Interviewer: How does a nanobody grip a surface where exposed tryptophans and methionines lie among lysines and arginines? It has to cover the greasy side chains while accommodating the charged ones. That is the problem posed by this DUF1905 domain-containing protein from the Patescibacteria group.

The target sequence, possibly one domain of the protein, is: MKRDFSFTGIAQQFPGSGGWVYVAVPKKFTKDLKQQRRAWGMYPITAHIGTTSWKTKLMMKKGGDFFVALKTTIRNREKIAIGDQVAVSFKLE

The starting nanobody is: QVQLVETGGGLVQAGGSLRLSCVASGGTVSIYGTGWFRQAPGKERDFVAGILFVGGGTYYQDSVKGRFTISRDNAKNTVYLQMNSLKPEDTAVYYCKAELADRETYEPVGSVWGRGTLVTVSS

Structure prediction before any mutation:
């Protein structure tokens, strides 16, 4: 099963969530990710942007596709602003 | 110290309905998602349904899809599980689990479980 994923996404902020910034995982990966179903739609991952890797969870958003949260420390280190294109990769753990 | 309390369990006939509530209180961390799990006697605790507060995603175990609905009332810090068309095999202790994040960095910091509520579905 595919465990490594790579894509470019736009850093966005969820409305009403009070500061969560994320990148959407491309829809083309949704079927494969759902076939690898884990507990309840939160998949432990190691994510990578630029020179930084961190442990987080792949999470499902409304509509059934996935996203990766970009926590504040990662955005500060990698100089990511909302609206930026970001090259993201992650590995399912 | 976030605390979760489940309510709404009880005895119901097959084909009936129940609504479970998971009320969160206390603590200085944020809850970013809540899941319902169940444990029948002699079995492992199994996932039933989950809702992420960030992004609004919902997820259901296949055996309950179309019968159970998870929802949230943010103003009441409450997550509900509406259980319709109940079957004897749905009999279990139902637990809610909250996923926790740091309020400022929103890094995951762990999870907490409720104490459970018993659902018995008679044939």
């Amino acid at each position: 099963m595919k465990r490594d994923f790579s894509f470019t996404g736009i850093a966005q902020q969820f409305p009403g969530s009070g500061g969560w910034v994320y990148v959407a995982v491309p829809k083309k990966f949704t079927k494969d990710l759902k076939q690898q179903r884990r507990a309840w739609g939160m998949y432990p991952i190691t994510a990578h942007i630029g020179t930084t890797s961190w442990k987080t969870k792949l999470m499902m958003k409304k509509g059934g596709d996935f996203f990766v949260a970009l926590k504040t420390t990662i955005r500060n280190r990698e100089k990511i602003a909302i609206g930026d294109q970001v090259a993201v990769s992650f590995k399912l753990e | 110290q976030v605390q979760l309390v489940e309510t709404g369990g009880g005895l119901v006939q097959a084909g009936g309905s129940l609504r479970l509530s998971c009320v969160a209180s206390g603590g200085t961390v944020s809850i970013y998602g809540t899941g319902w799990f169940r444990q029948a006697p002699g079995k492992e605790r199994d996932f039933v349904a989950g809702i992420l507060f960030v992004g609004g995603g919902t997820y259901y175990q296949d055996s309950v899809k179309g019968r159970f609905t998870i929802s949230r009332d943010n103003a009441k810090n409450t997550v509900y599980l509406q259980m319709n068309s109940l079957k004897p095999e749905d009999t279990a202790v139902y637990y809610c689990k909250a996923e926790l994040a740091d309020r400022e960095t929103y890094e995951p910091v762990g999870s907490v479980w409720g104490r459970g509520t018993l659902v018995t579905v008679s044939s």

Designer: Every structure and outcome here is computed, with each effect judged from a model's prediction of the interface and nothing measured in a lab. Numbering runs sequentially along each chain, without an antibody scheme. Edits are always to the binder, and each design is compared with the reference, the best so far.

Interviewer: Take L52M, G55S and T58S in CDR2. Leu52 rests on target Met42 and Met59, Gly55 makes a backbone hydrogen bond with target Lys62, and Thr58 grazes target Met60.

Designer: That design ranks lower, and the model cannot place it reliably. Glycine may allow a backbone shape that serine resists, but the three edits cannot be separated.

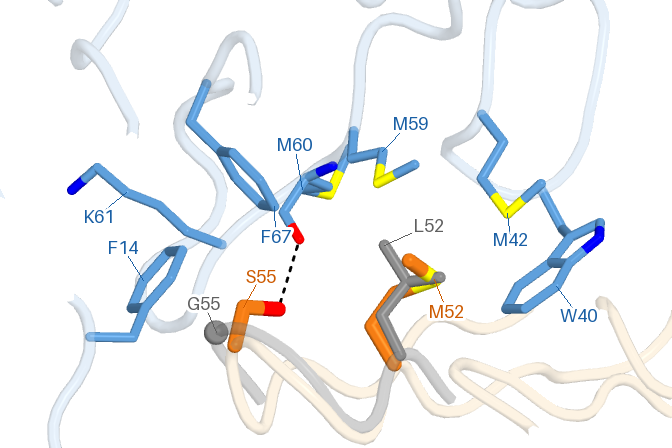
G55S and L52M near target Met42, Met59, Met60 and Lys61, with old side chains gray, new ones orange and target residues blue. Dashes in these pictures mark polar contacts in a single prediction; only those that persist from model to model count as bonds in the text.

Interviewer: What about G33W in CDR1, where the glycine hardly reaches target Trp40?

Designer: It ranks higher and becomes the reference. Trp33 lies against target Trp40 and Met42, probably covering nonpolar surface that glycine leaves bare. Nearby, binder Leu52 trades target Met42 for Phe67, which binder Val54 no longer touches.

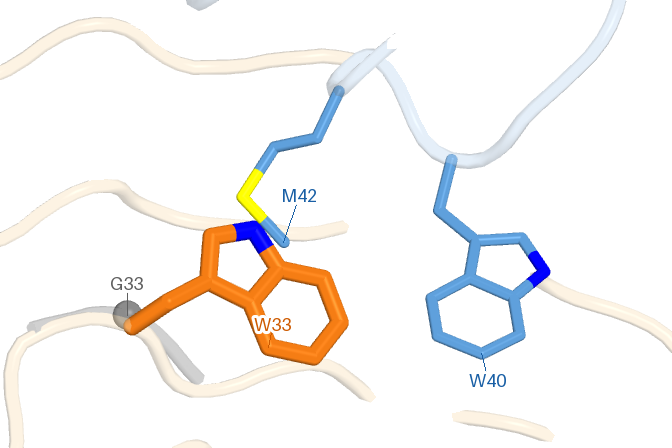
G33W beside target Trp40 and Met42.

Interviewer: And Y32N with G57L? Tyr32 sits against target Trp20 and Met59, while Gly57 skims the target from Met60 to Lys62.

Designer: The pair ranks far lower, with no dependable pose. Asparagine gives up an aromatic face, and leucine may crowd the target strand. Either could be responsible.

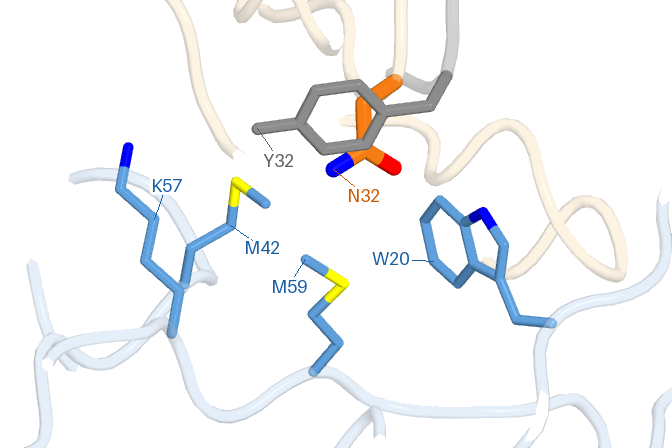
Y32N with target Trp20, Met42, Lys57 and Met59.

Interviewer: Suppose the ring on target Trp20 and Met59 stays, with Y32F, while G55T changes the glycine bonded to target Lys62.

Designer: This ranks lower, again without a trustworthy pose. The missing hydroxyl might matter, or branched threonine might strain the CDR2 backbone.

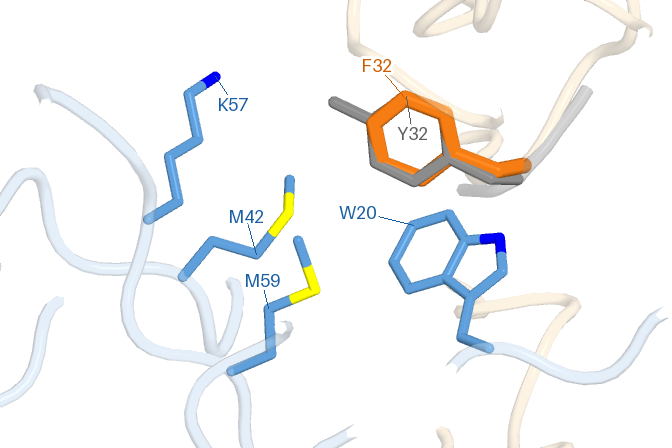
Y32F with target Trp20, Met42, Lys57 and Met59.

Interviewer: How do G56V and T105S fare? Gly56 only brushes target Lys62, and Thr105 in CDR3 brushes target Lys71 and Thr72.

Designer: They rank lower. Both new residues keep those faint contacts, but binder Tyr106 comes off target Lys71. A subtle loop shift is possible, though the contacts explain little.

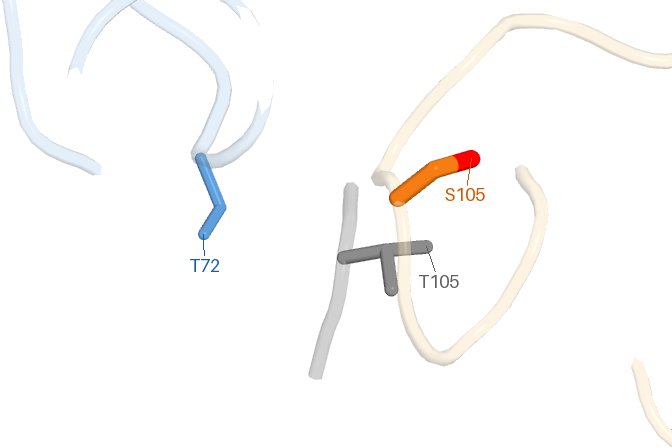
T105S beside target Thr72.

Interviewer: What does Y32D do alone, replacing the ring that lies on target Trp20 and Met59?

Designer: The design ranks far lower and has no reliable pose. This isolates position 32. A short, charged side chain is probably a poor cover for tryptophan and methionine, even with target Lys57 nearby.

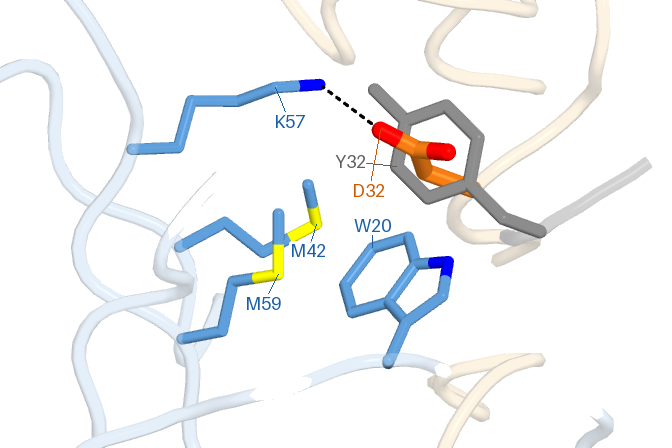
Y32D with target Trp20, Met42, Lys57 and Met59.

Interviewer: Consider G57P, at the glycine lightly touching target Met60, Lys61 and Lys62.

Designer: It ranks lower. Pro57 packs against target Lys61 and Lys62, and binder Tyr59 gains a hydrogen bond to the target's Met60 backbone. However, binder Gly55 loses its bond to target Lys62, and binder Tyr106 leaves target Lys71. Proline's ring may push CDR2 out of alignment.

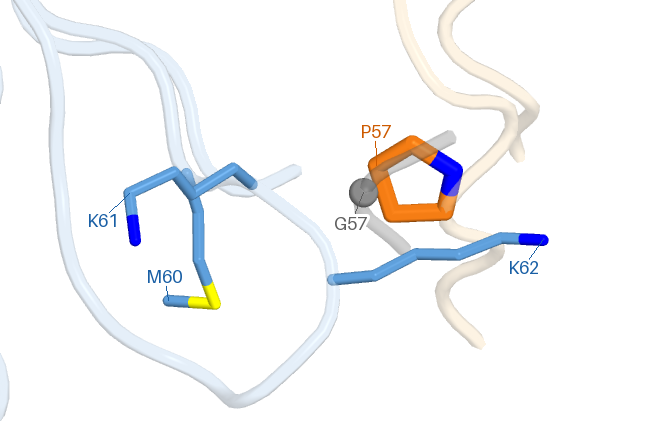
G57P beside target Met60, Lys61 and Lys62.

Interviewer: What if W33G comes with L52F? Trp33 covers target Trp40 and Met42, and Leu52 contacts target Met59 and Phe67.

Designer: The combination ranks lower, so Trp33 stays. Phe52 spreads across target Met42, Met59 and Met60, but Gly33 merely grazes Met42. Losing the tryptophan probably outweighs anything the phenylalanine offers, given the earlier gain from G33W alone.

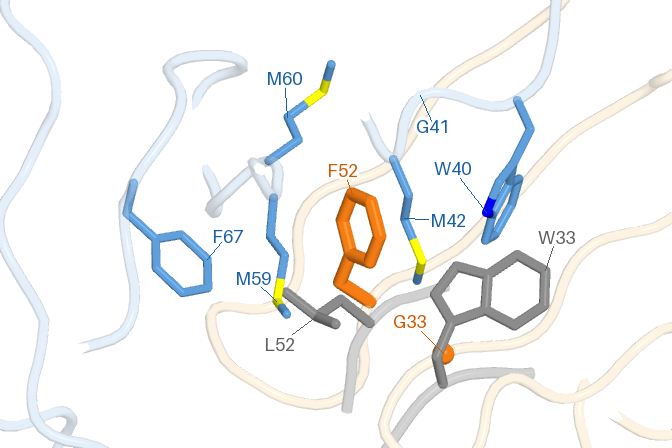
L52F and W33G among target Trp40, Met42, Met59, Met60 and Phe67.

Interviewer: In CDR3, Lys97 leans on target Trp40, while Glu107 packs against target Lys71 and forms a salt bridge with it. What happens with K97E and E107D?

Designer: That ranks lower, and the pose is uncertain. Lysine's long chain and positive charge can suit an aromatic ring better than glutamate does, so K97E is a plausible cause, though it is not isolated.

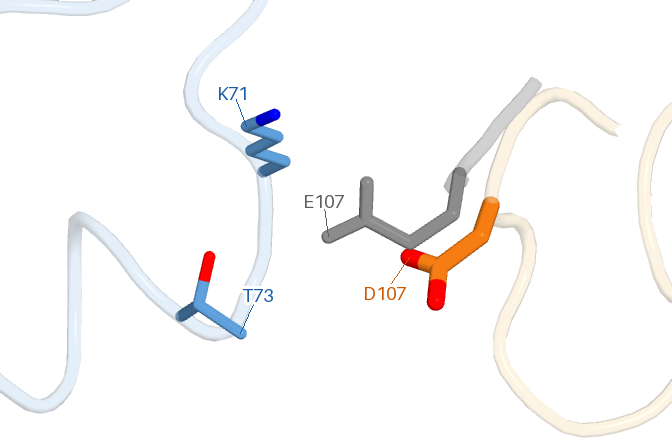
E107D, laid onto the earlier design's pose, near target Lys71 and Thr73.

Interviewer: Take G57R, E104L and Y106N. Gly57 skims target Met60 through Lys62, and Glu104 grazes target Thr72. Tyr106 packs on target Trp20 and Lys71 and hydrogen-bonds to the backbone of target Gly19 and Trp20.

Designer: Together they rank lower. Asn106 still touches and hydrogen-bonds to target Trp20 but misses Lys71, while Leu104 remains peripheral. Arg57 lies on target Met60 and Lys61. As with proline, binder Tyr59 gains a bond to the target's Met60 backbone and binder Gly55 loses its bond to target Lys62. That repeat suggests a side chain at 57 displaces the loop, although the other edits may contribute.

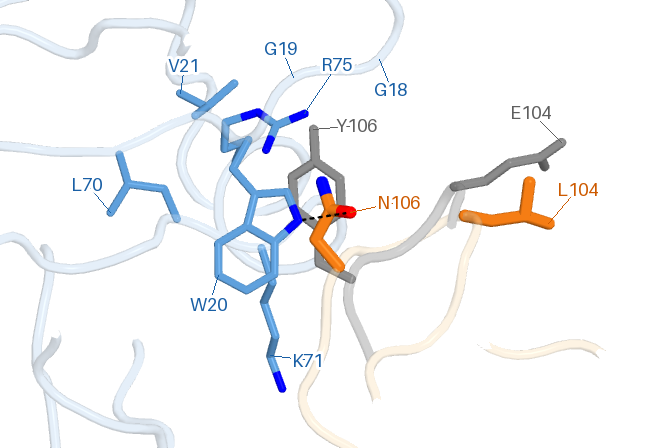
Y106N and E104L near target Gly19, Trp20, Lys71 and Arg75.

Interviewer: And L52F with E107D? Leu52 is on target Met59 and Phe67, and Glu107 pairs with target Lys71.

Designer: This design ranks far higher and takes over as the reference. Phe52 spans target Met42, Met59 and Met60, while Asp107 keeps the salt bridge. Binder Gly57 gains a backbone hydrogen bond with target Met60, binder Tyr59 bonds to target Arg37, and binder Val54 regains target Phe67.

Flexible methionines pack well around aromatic rings, so phenylalanine may seat CDR2 more snugly. Neither edit gets sole credit, and each has appeared in a lower-ranking design with a different partner.

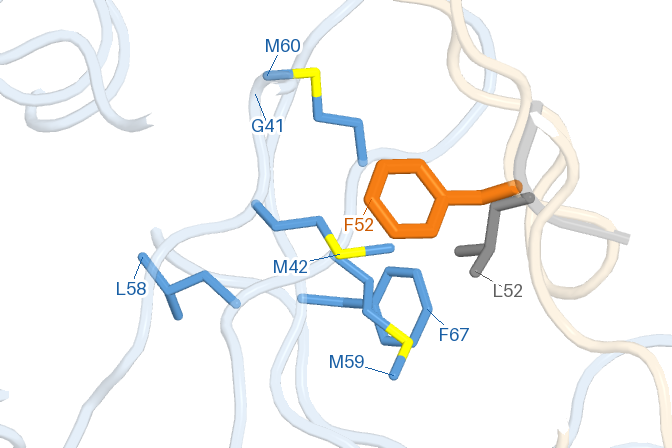
L52F among target Met42, Met59, Met60 and Phe67.

Interviewer: What about Y106K and S111G? Tyr106 now touches target Trp20, Leu70 and Lys71 and bonds to the backbone of target Val21. Ser111 has no consistent target contact.

Designer: They rank about level with the reference, which stays. Lys106 packs on target Trp20 and Lys71 and hydrogen-bonds to the target's Gly18 backbone. Binder Thr105 adds a backbone bond with target Thr72, and Gly111 stays clear. A long chain with a polar tip can apparently stand in for tyrosine.

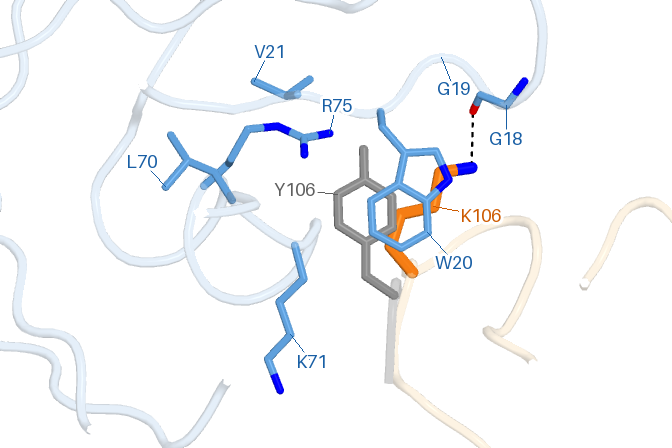
Y106K near target Gly18, Trp20, Val21, Leu70 and Lys71.

Interviewer: Consider G55N, G56S and T58G. Gly55 has its backbone bond to target Lys62, Gly56 skims target Met60 through Lys62, and Thr58 grazes target Met60.

Designer: The result ranks far lower, with no credible pose. Each design replacing Gly55 has lost a reliable placement, suggesting the loop needs glycine there, but each carries other edits too.

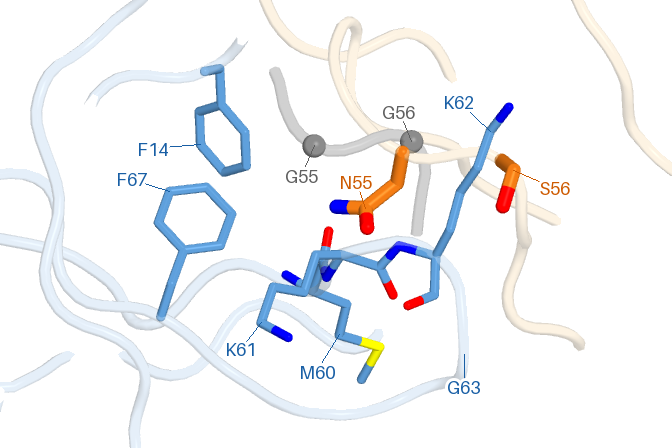
G55N and G56S, laid onto the earlier design's pose, near target Met60, Lys61 and Lys62.

Interviewer: How about A101M, T105R and D107E? Ala101 touches target Trp20, Thr105 brushes target Lys71 and Thr72, and Asp107 pairs with Lys71.

Designer: This set ranks far lower. Met101 still contacts target Trp20, Glu107 keeps the salt bridge, and Arg105 only grazes target Lys71. Binder Tyr32 gains target Met42, and binder Glu99 pairs with target Lys57. Yet binder Val54, Tyr59 and Lys97 lose target Phe67, Arg37 and Trp40, respectively. The added bulk in CDR3 may tilt the whole nanobody.

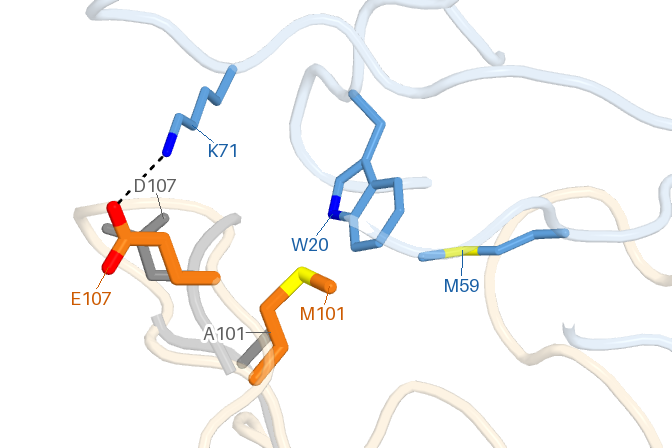
A101M and D107E with target Trp20, Met59 and Lys71.

Interviewer: And F52S, G56D and T105N? Phe52 covers target Met42, Met59 and Met60. Gly56 lightly touches target Met60 through Lys62, as Thr105 does target Lys71 and Thr72.

Designer: The design ranks far lower. Ser52 keeps target Met59 and bonds to the Met60 backbone but leaves Met42, while Asp56 and Asn105 make only faint contact. Binder Tyr59 and Asp62 both lose target Arg37, and binder Lys97 loses target Trp40. New contacts, including a salt bridge from binder Glu99 to target Lys57, do not compensate. Removing the ring from the methionines is the likeliest cause, though unproven.

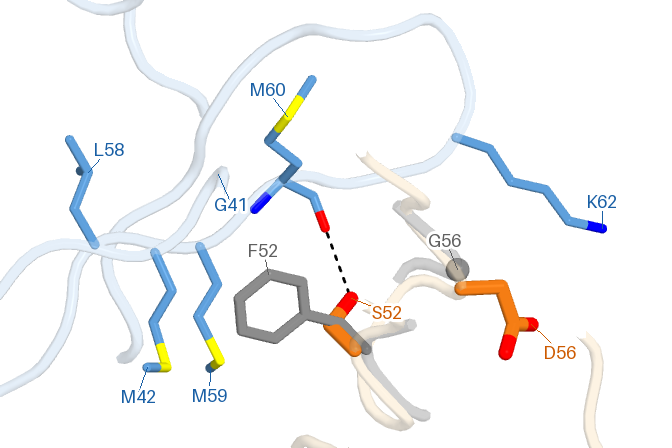
F52S and G56D near target Met42, Met59, Met60 and Lys62.

Interviewer: What of F53T, G56D and Y106K? Phe53 has no lasting target contact, and Gly56 skims target Met60 through Lys62. Tyr106 lies on target Trp20, Leu70 and Lys71 and bonds to the target's Val21 backbone.

Designer: It ranks higher and becomes the reference. Lys106 again packs on target Trp20 and Lys71 and bonds to the target's Gly18 backbone. Thr53 makes no steady contact, and Asp56 remains a light touch. Binder Tyr32 gains a hydrogen bond to target Lys57, while binder Val54 loses target Phe67. Aspartate may suit the neighboring target lysines, but no salt bridge appears, and the contacts do not reveal which edit helps.

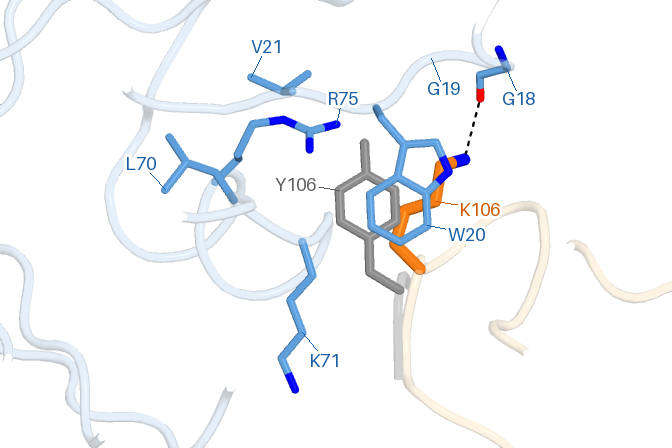
Y106K with target Gly18, Trp20, Val21, Leu70 and Lys71.

Interviewer: Which design is best overall?

Designer: That one, carrying G33W, L52F, F53T, G56D, Y106K and E107D. It ranks far higher than the start, and its interface is predicted with confidence.

Its sequence is: QVQLVETGGGLVQAGGSLRLSCVASGGTVSIYWTGWFRQAPGKERDFVAGIFTVGDGTYYQDSVKGRFTISRDNAKNTVYLQMNSLKPEDTAVYYCKAELADRETKDPVGSVWGRGTLVTVSS

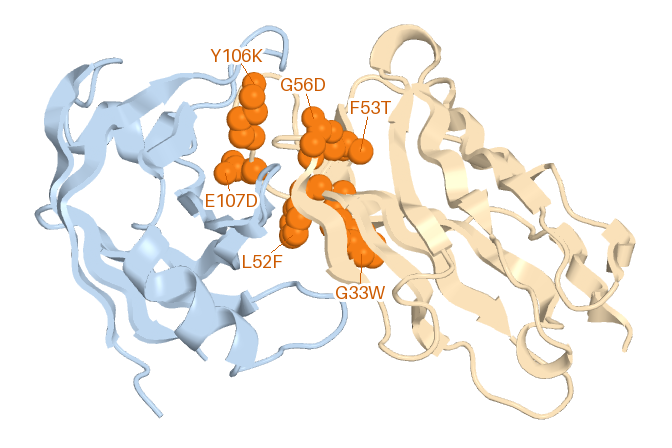
The whole final complex, with the target pale blue, the binder pale orange and side chains that differ from the start as orange spheres.

Interviewer: So what does this target want from a binder?

Designer: The predictions favor aromatic cover for its nonpolar patch: binder Tyr32 on target Trp20 and Met59, Trp33 on target Trp40 and Met42, and Phe52 across the methionines. Binder Phe37, Phe47, Tyr59 and Lys97 also gather around target Trp40. They favor glycines at binder positions 55 and 57, whose backbones bond to target Lys62 and Met60, while position 56 tolerates aspartate.

At the edges, they favor binder Asp62 against target Arg37, Asp107 against target Lys71, and a long, polar-tipped residue at 106 beside target Trp20. They disfavor aspartate at 32, glycine at 33 and proline at 57. With less certainty, because the edits come in groups, they also argue against replacing Gly55, shrinking Phe52, reversing the charge at 97 and adding bulk at 101 and 105.